Designing a minibinder against a coiled-coil protein from Romboutsia ilealis

A phenylalanine, the first of an adjacent pair on one helix, was the most distinctive residue of the site on this coiled-coil domain-containing protein from Romboutsia ilealis. Beyond it ran a stretch of hydrophobic side chains edged with lysines. The starting minibinder, 65 residues long, approached this surface with two helices and their adjoining loops.

Target sequence: LDEQIIELNSKIKEVEEKIASTNEEINELDLQINDIKSEINDLENNIKNNKDQLSKRIKVINSNYSMSYIKILLNSSSISDFFNNMYIVKKIVKQDKEILTELDENKQKIEDKKNQIEKKKVEQEDLKLLLEKDNESLNNDKIEVEKLKDELEKEENEI

Starting binder: IILRLPGSPEQKAEALEQLKELMEEQLEILRRAQRNGIVGDDYSDFFDFFRRFLDEIEDALRRAR

Folding the sequences together gives this model.
């Protein structure tokens, strides 16, 4: 009877250590999820800035000055002047393409990071289910220890 | 307007070809901006301008060839 109590208390200690370790894993996943959420926020700010830059350039193109660099090309005074102006305009257009490419890349990075968060949340849910199971086992073992202690006390009092 | 500039026919054809490439690129940028919500349907006249301008450039290139 005393040996059963000792063995069961050892099992209780093992389960308590497992529960503590599982809680630490859940907490680490929370920290990782929060780090990824911060990275998404930074990427969203970059996307917003890229959209603002390109929106401003398109408004210039669409206003009374909407054709501003196109007008410069069309009003060139010579064919040589046209090619010089074209070189400058091509650089501006290239910058707009790079902004759009960066925007698309950051959208993809956000999608990938959202998938990472979902995987980590699933892992957390699995650990929480394990935690529930271990807590039930722990409670049952503690109840059994109390029963055995009560039986031992009854035997001692009869003698 | 490019056909009126001083220069060889070869230079004028090259200028028209580069202008065509630029307009195609600008139209693509505008389409990508629309897909990303940067511009709305109120820019349809702008799309129409670039398409018409491209047609004029292609006609000029066919006449130069």
């Amino acid at each position: 009877l005393d040996e059963q109590i000792i063995e069961l208390n050892s099992k209780i200690k093992e389960v308590e250590e497992k529960i503590a370790s599982t809680n630490e894993e859940i907490n680490e996943l929370d920290l990782q999820i929060n780090d990824i959420k911060s990275e998404i926020n930074d990427l969203e700010n970059n996307i917003k800035n890229n959209k603002d830059q390109l929106s401003k350039r398109i408004k210039v193109i669409n206003s009374n000055y909407s054709m501003s660099y196109i007008k410069i090309l069309l009003n060139s005074s010579s064919i040589s002047d046209f090619f010089n102006n074209m070189y400058i305009v091509k650089k501006i257009v290239k910058q707009d393409k790079e902004i759009l490419t960066e925007l698309d890349e950051n959208k993809q990075k956000i999608e990938d990071k959202k998938n990472q968060i979902e995987k980590k949340k699933v892992e957390q849910e699995d650990l929480k289910l394990l935690l529930e199971k271990d807590n039930e086992s722990l409670n049952n073992d503690k109840i059994e220890v109390e029963k055995l202690k009560d039986e031992l006390e009854k035997e001692e009092n009869e003698i | 307007i490019i056909l009126r500039l001083p220069g060889s026919p070869e230079q004028k054809a090259e200028a028209l070809e580069q202008l065509k490439e630029l307009m195609e690129e600008q139209l693509e940028i505008l389409r990508r901006a629309q897909r990303n919500g940067i511009v709305g349907d109120d820019y349809s006249d702008f799309f129409d301008f670039f398409r018409r301008f491209l047609d004029e450039i292609e006609d000029a290139l066919r006449r130069a060839r």

Binding was never measured; all structures and outcomes here came from computer prediction. Each design altered the template, meaning the best binder so far, and its changes were carried forward only if it displaced that template.

Design 1. Next to the starting template, the variant with Gln11 to Glu, Gln18 to Ala and Phe46 to Asn was predicted to bind about equally well. Glu11 still lay against target Ile79, while Ala18 lost the hydrogen bond to target Lys90 and only grazed Phe83 and Met86. On the binder's second helix, Asn46 gave up target Ile61 but hydrogen-bonded to the backbone of Asn62. Losses and gains may have cancelled.

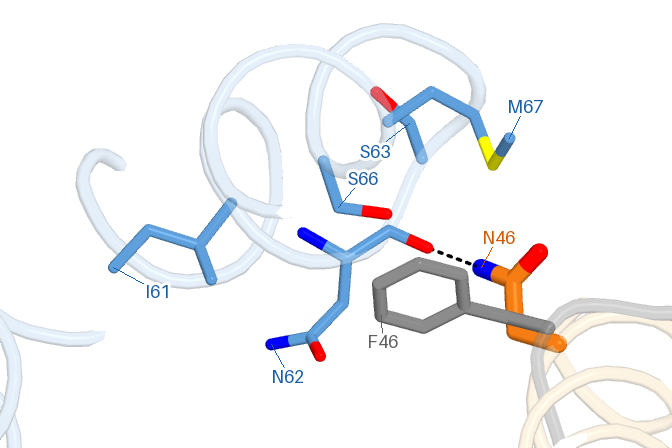
Binder Phe46 to Asn near target Ile61 and Asn62, with the old side chain gray, the new one orange and target residues blue. In every panel, a dashed line is a polar contact in that particular model; the text goes by what most predictions agree on, which may be fewer bonds.

Design 2. With Ile38 to Val, in the loop between the binder's helices, the modelled complex was about as stable as before. Valine reached the same target residues, Lys51, Leu54 and Ser55, which suggested that isoleucine's extra carbon contributed little.

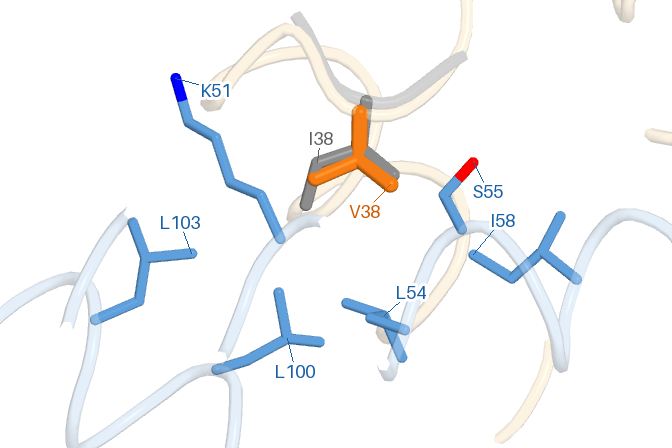
Binder Ile38 to Val beside target Lys51, Leu54 and Ser55.

Design 3. The changes were Gln18 to Met, Asn36 to Met and Tyr43 to Asp; predicted binding was roughly preserved. The methionines lost the hydrogen bonds to target Lys90 and Lys107, but Met18 still covered target Phe83 and Met86, and Met36 spread over Leu100, Leu103 and Asp104. Loop residue Asp43 left target Ile58 and Asn62 for Lys59. Nonpolar contact perhaps compensated for the missing bonds.

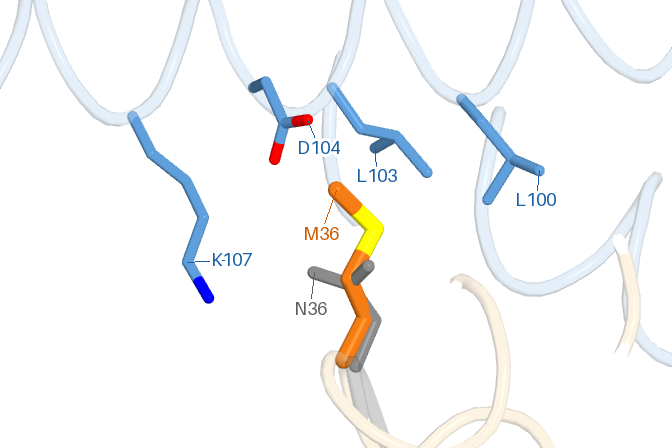
Binder Asn36 to Met among target Leu100, Leu103, Asp104 and Lys107.

Design 4. Predicted engagement of the target by the Glu14 to Met variant intensified, and it became the template. Both side chains rested on target Phe83 from the first helix, but uncharged, flexible methionine probably suited the aromatic ring better than a carboxylate did. Binder Glu21 also gained a salt bridge to target Lys90. In the N-terminal loop, Leu5 moved from target Ser78 and Ile79 onto Phe82, which binder Ile2 vacated.

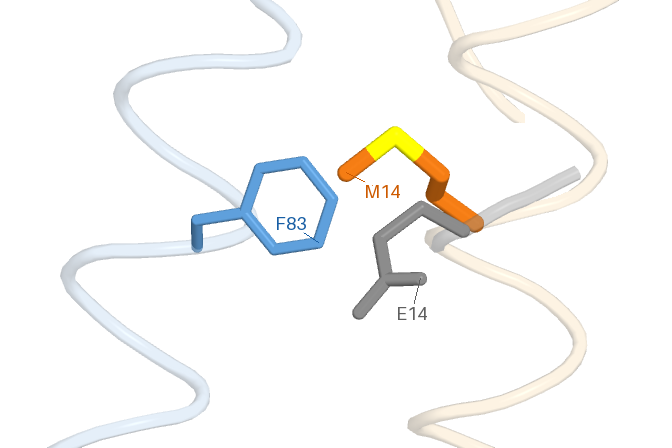
Binder Glu14 to Met against target Phe83.

Design 5. Compared with the new template, the variant with Ile1 to Leu, Arg4 to Ala and Ile38 to Tyr was predicted to bind worse. Leu1 settled on target Leu74, while Ala4 lost arginine's faint contact there. Tyr38 left target Leu54 and Ser55 for the stretch from Leu100 to Lys107, hydrogen-bonding to Asp104. The ring may have been too large for isoleucine's niche, although the other changes could also have been responsible.

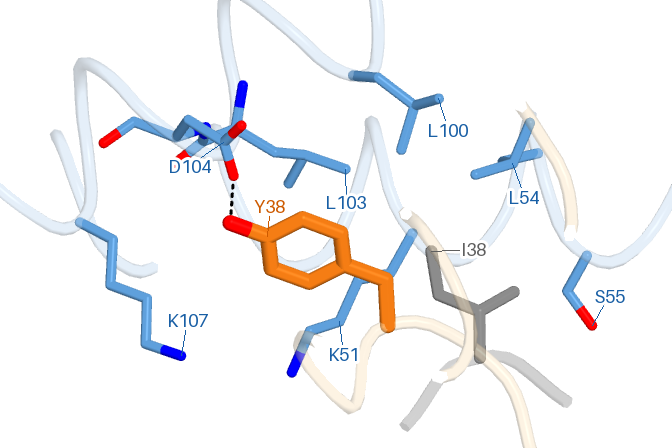
Binder Ile38 to Tyr with target Lys51, Leu54, Leu100 and Asp104.

Design 6. Once the binder acquired Gln11 to Trp, the computed complex was less stable. Tryptophan, early in the first helix, kept target Ile79 and added Phe83, but binder Leu19 lost target Met86. The bulky ring may have disturbed the seating of the helix.

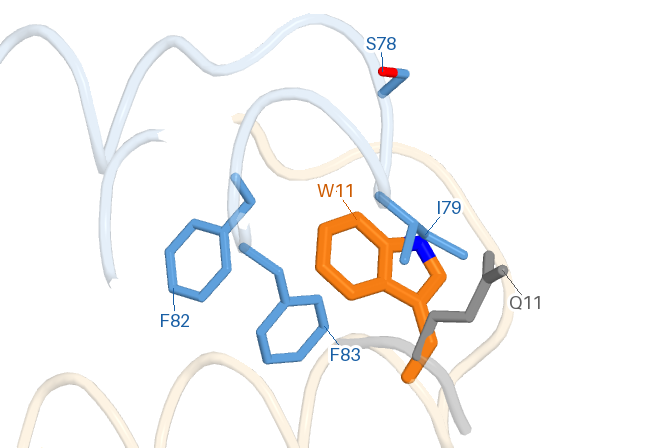
Binder Gln11 to Trp near target Ile79 and Phe83.

Design 7. This variant carried Arg4 to Gly, Gln11 to Leu and Leu30 to Arg; predicted binding was greatly diminished. Gly4 made no lasting contact, Leu11 kept target Ile79, and binder Met14 came off target Phe83. Arg30, on the first helix, reached target Ile61 as well as leucine's partner Ile58. Placing a charge against these hydrophobic residues was a plausible cost, though it was not tested alone.

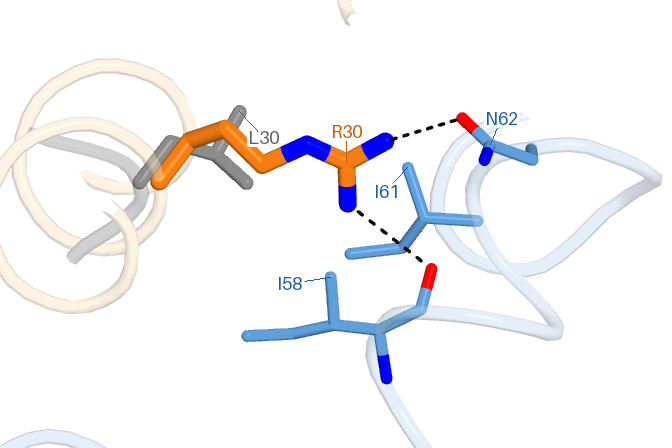
Binder Leu30 to Arg against target Ile58 and Ile61.

Design 8. With Leu19 to Val, Leu22 to Ala and Arg32 to Val, all on the first helix, modelled engagement waned sharply. Leu22 had nestled among target Tyr69, Met86, Val89 and Val93, whereas alanine only brushed Met86 and Val89. Val19 shifted from target Met86 to Phe82. Val32 kept target Leu100 but lost arginine's hydrogen bonds and its salt bridge to Asp104. Both a hollowed hydrophobic centre and the lost polar anchor could have contributed.

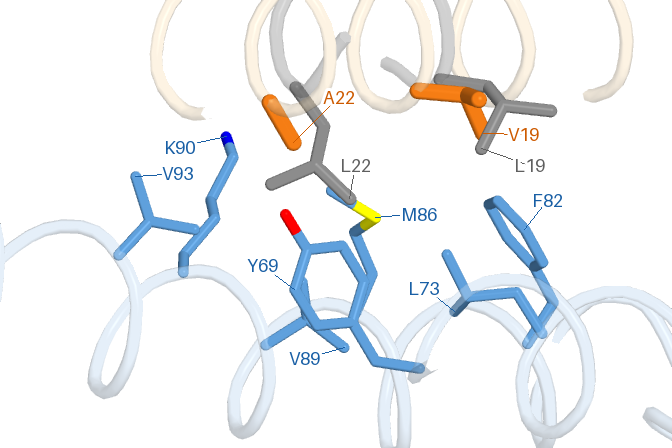
Binder Leu22 to Ala and Leu19 to Val near target Tyr69, Phe82, Met86, Val89 and Val93.

Design 9. Next to the template, the variant with Arg4 to Lys, Glu21 to Gln and Phe49 to Glu was expected to bind worse. Lys4 found no stable partner, and neutral Gln21 lost the salt bridge to target Lys90. On the second helix, Glu49 gave up phenylalanine's contact with target Tyr65 and merely skimmed Met67. The lost charge pair and the lost ring were both reasonable suspects.

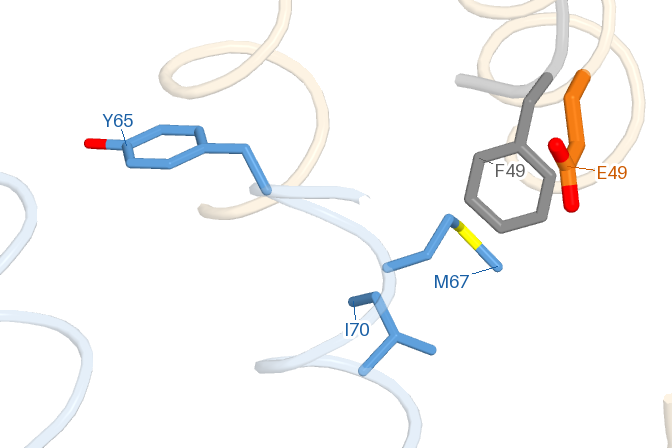
Binder Phe49 to Glu near target Tyr65, Met67 and Ile70.

Design 10. Given Gln18 to Ala alone, the complex was predicted to be less stable. Glutamine had lain across target Phe83 and Met86 while hydrogen-bonding to Lys90, and alanine was too short to do either well. Binder Met14 also lost target Phe83. In design 1, the accompanying changes or the different template may have masked this cost.

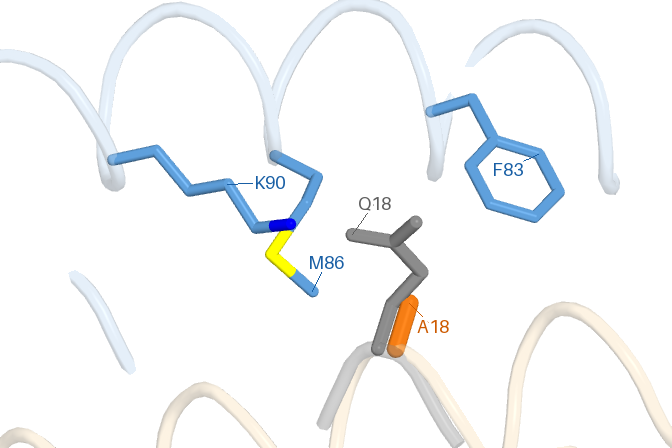
Binder Gln18 to Ala beside target Phe83, Met86 and Lys90.

Design 11. The change was Leu30 to Ile; computed binding was diminished. Despite having the same size, isoleucine did not hold leucine's contact with target Ile58, and binder Phe46 lost target Ile61. Branching close to the backbone probably gave it the wrong shape for this spot.

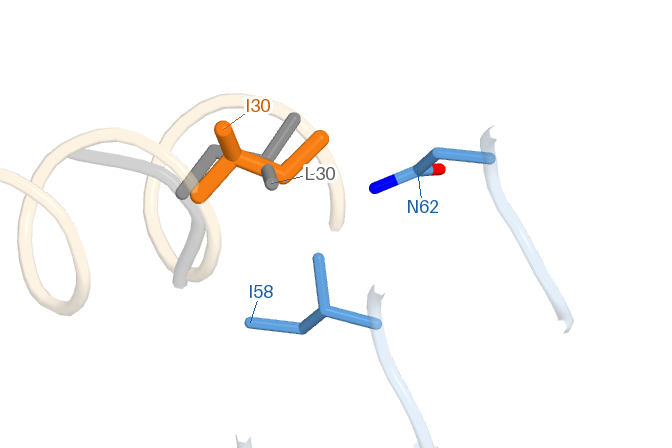
Binder Leu30 to Ile near target Ile58 and Asn62.

Design 12. Predicted engagement by the Asn36 to Leu variant waned. At the end of the first helix, leucine touched target Leu103 and Lys107 but could not reproduce asparagine's hydrogen bond to the lysine. That bond seemed useful, although design 3 had tolerated its loss alongside other changes.

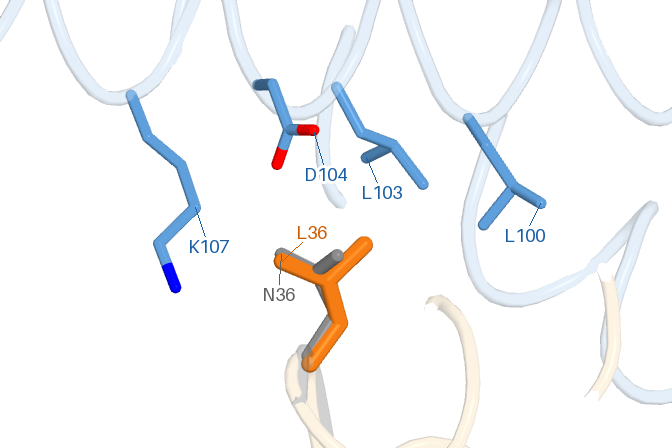
Binder Asn36 to Leu beside target Leu103 and Lys107.

Design 13. Against the template, the Leu30 to Ala variant was predicted to bind worse. Alanine fell short of target Ile58, and binder Leu22 and Gln26 both lost their hold on target Tyr69. With designs 7 and 11, this suggested that leucine's length and shape helped seat the surrounding helix.

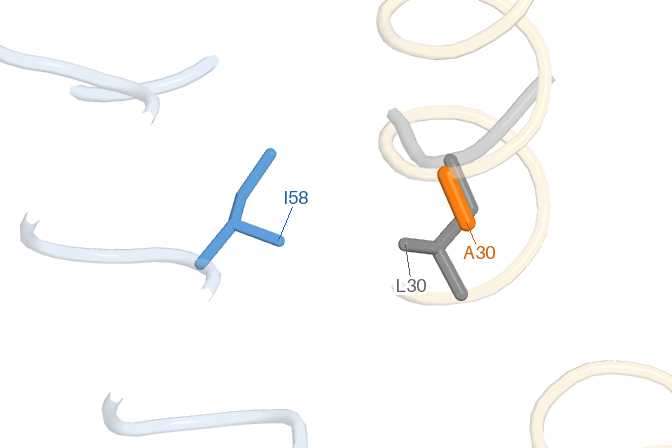
Binder Leu30 to Ala near target Ile58.

Design 14. With Ala15 to Lys, the modelled complex became less stable. Alanine on the first helix had fitted against target Phe82 and Phe83. Lysine touched Ile79 and Phe82 instead, while binder Gln18 lost target Met86. A long, charged side chain was probably hard to accommodate in this close hydrophobic contact.

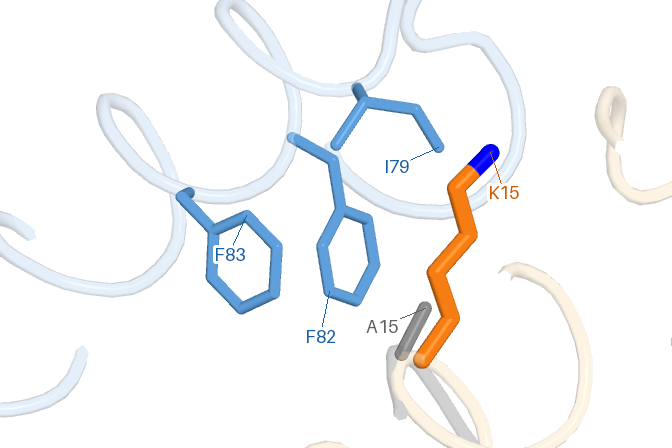
Binder Ala15 to Lys among target Ile79, Phe82 and Phe83.

Design 15. This variant combined Gln11 to Val, Arg32 to Ile and Phe49 to Leu; predicted binding fell steeply. Val11 kept target Ile79, but Leu49 lost Tyr65. Ile32 retained target Leu100 without arginine's hydrogen bonds to that residue's backbone and Thr101, or its salt bridge to Asp104. The parallel with design 8 pointed to Arg32, though neither design isolated it.

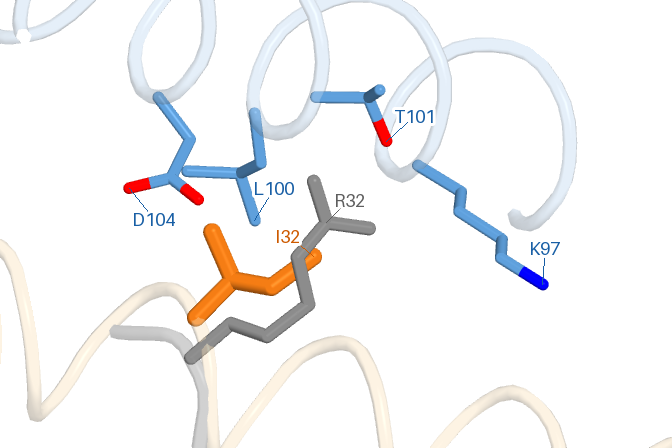
Binder Arg32 to Ile near target Leu100, Thr101 and Asp104.

Design 16. Computed engagement by the Glu25 to Tyr variant weakened. Midway along the first helix, glutamate had only brushed target Val93 and Lys97, whereas tyrosine lay against both and Lys94. The added contact did not explain the outcome, but removing a negative charge near the lysines might have.

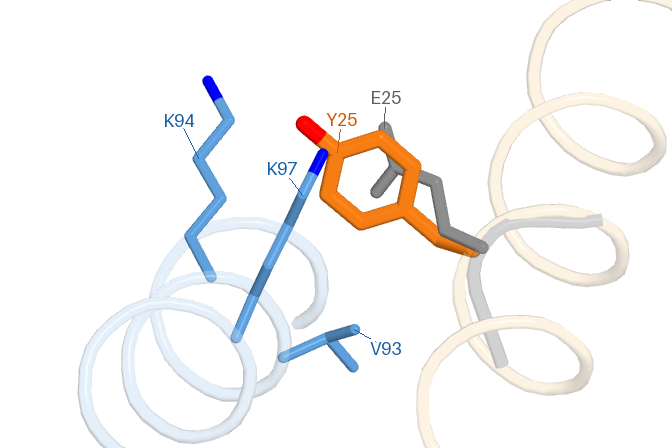
Binder Glu25 to Tyr beside target Val93, Lys94 and Lys97.

Design 17. Next to the template, the variant with Leu5 to Phe, Glu25 to Asp and Phe46 to Asn was predicted to bind better, and it took over as template. Where leucine had touched only target Phe82, Phe5 also covered Ser76, Ser77, Ser78 and Ile79. Asp25 and binder Glu28 both formed salt bridges to target Lys97. Asn46 traded contact with target Ile61 and Tyr65 for a hydrogen bond to Asn62, and binder Leu30 lost target Ile58. Broader ring contact and better charge pairing were both plausible, but the credit could not be divided.

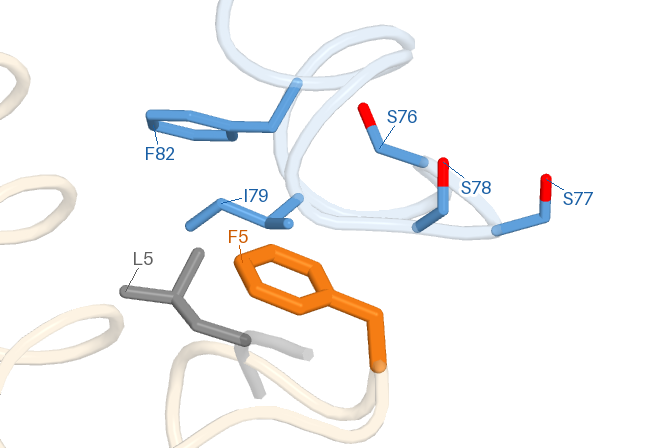
Binder Leu5 to Phe near target Ser76, Ser77, Ser78, Ile79 and Phe82, with the old binder laid onto the new pose.

Design 18. With Gln18 to Ala, Glu24 to Arg and Asn36 to Leu, the complex was expected to be about as stable as before. Position 24 had no lasting target contact with either side chain. Ala18 and Leu36 lost the hydrogen bonds to target Lys90 and Lys107, though Ala18 now stayed against Phe83 and Met86. The contacts did not clearly explain why two changes that had been costly alone were tolerated here.

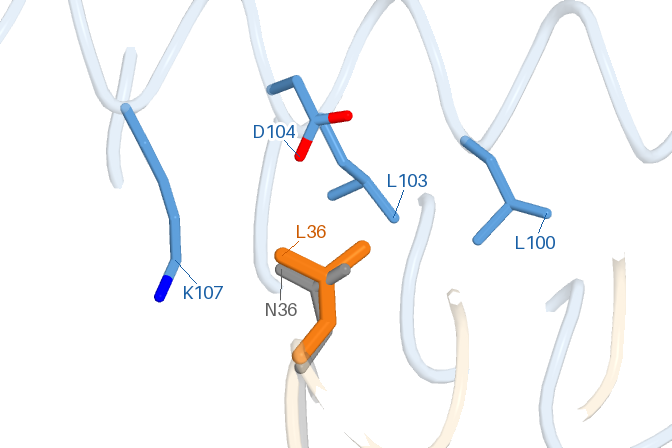
Binder Asn36 to Leu with target Leu100, Leu103, Asp104 and Lys107.

The best binder overall was design 17, predicted to bind far better than the start. It carried Leu5 to Phe, Glu14 to Met, Glu25 to Asp and Phe46 to Asn.

Final binder: IILRFPGSPEQKAMALEQLKELMEDQLEILRRAQRNGIVGDDYSDNFDFFRRFLDEIEDALRRAR

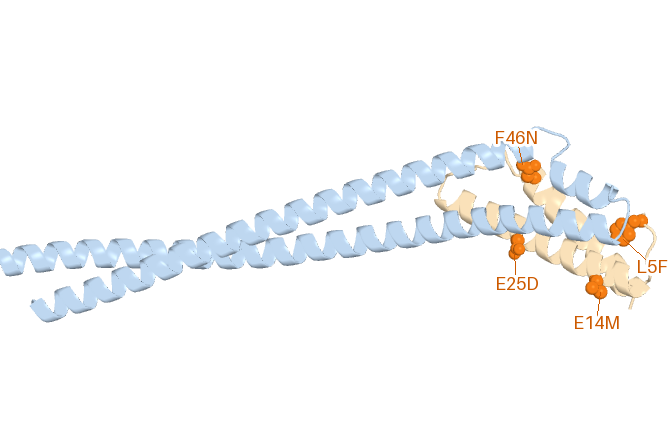
The whole final complex, with the target pale blue, the binder pale orange and side chains that differ from the start as orange spheres.

The predictions favored a binder that covered the target's hydrophobic stretch with closely fitting side chains. That meant methionine at binder position 14 against target Phe83, a small residue at 15 beside Phe82, and leucine at 30. Changes made only in groups also supported phenylalanine at 5 and 49 and leucine at 19 and 22, the last lying among target Tyr69, Met86, Val89 and Val93.

Along the edges, the predictions favored polar partners: binder Gln18 and Glu21 for target Lys90, an acid at 25 for Lys97, Arg32 for Asp104, and Asn36 for Lys107. The evidence for Glu21 and Arg32 came from grouped changes, and the preferences at 18 and 36 depended on context. The choices to avoid were large rings at 11, 25 and possibly 38, lysine at 15, and trimming the central leucines. More contact alone did not ensure better predicted binding.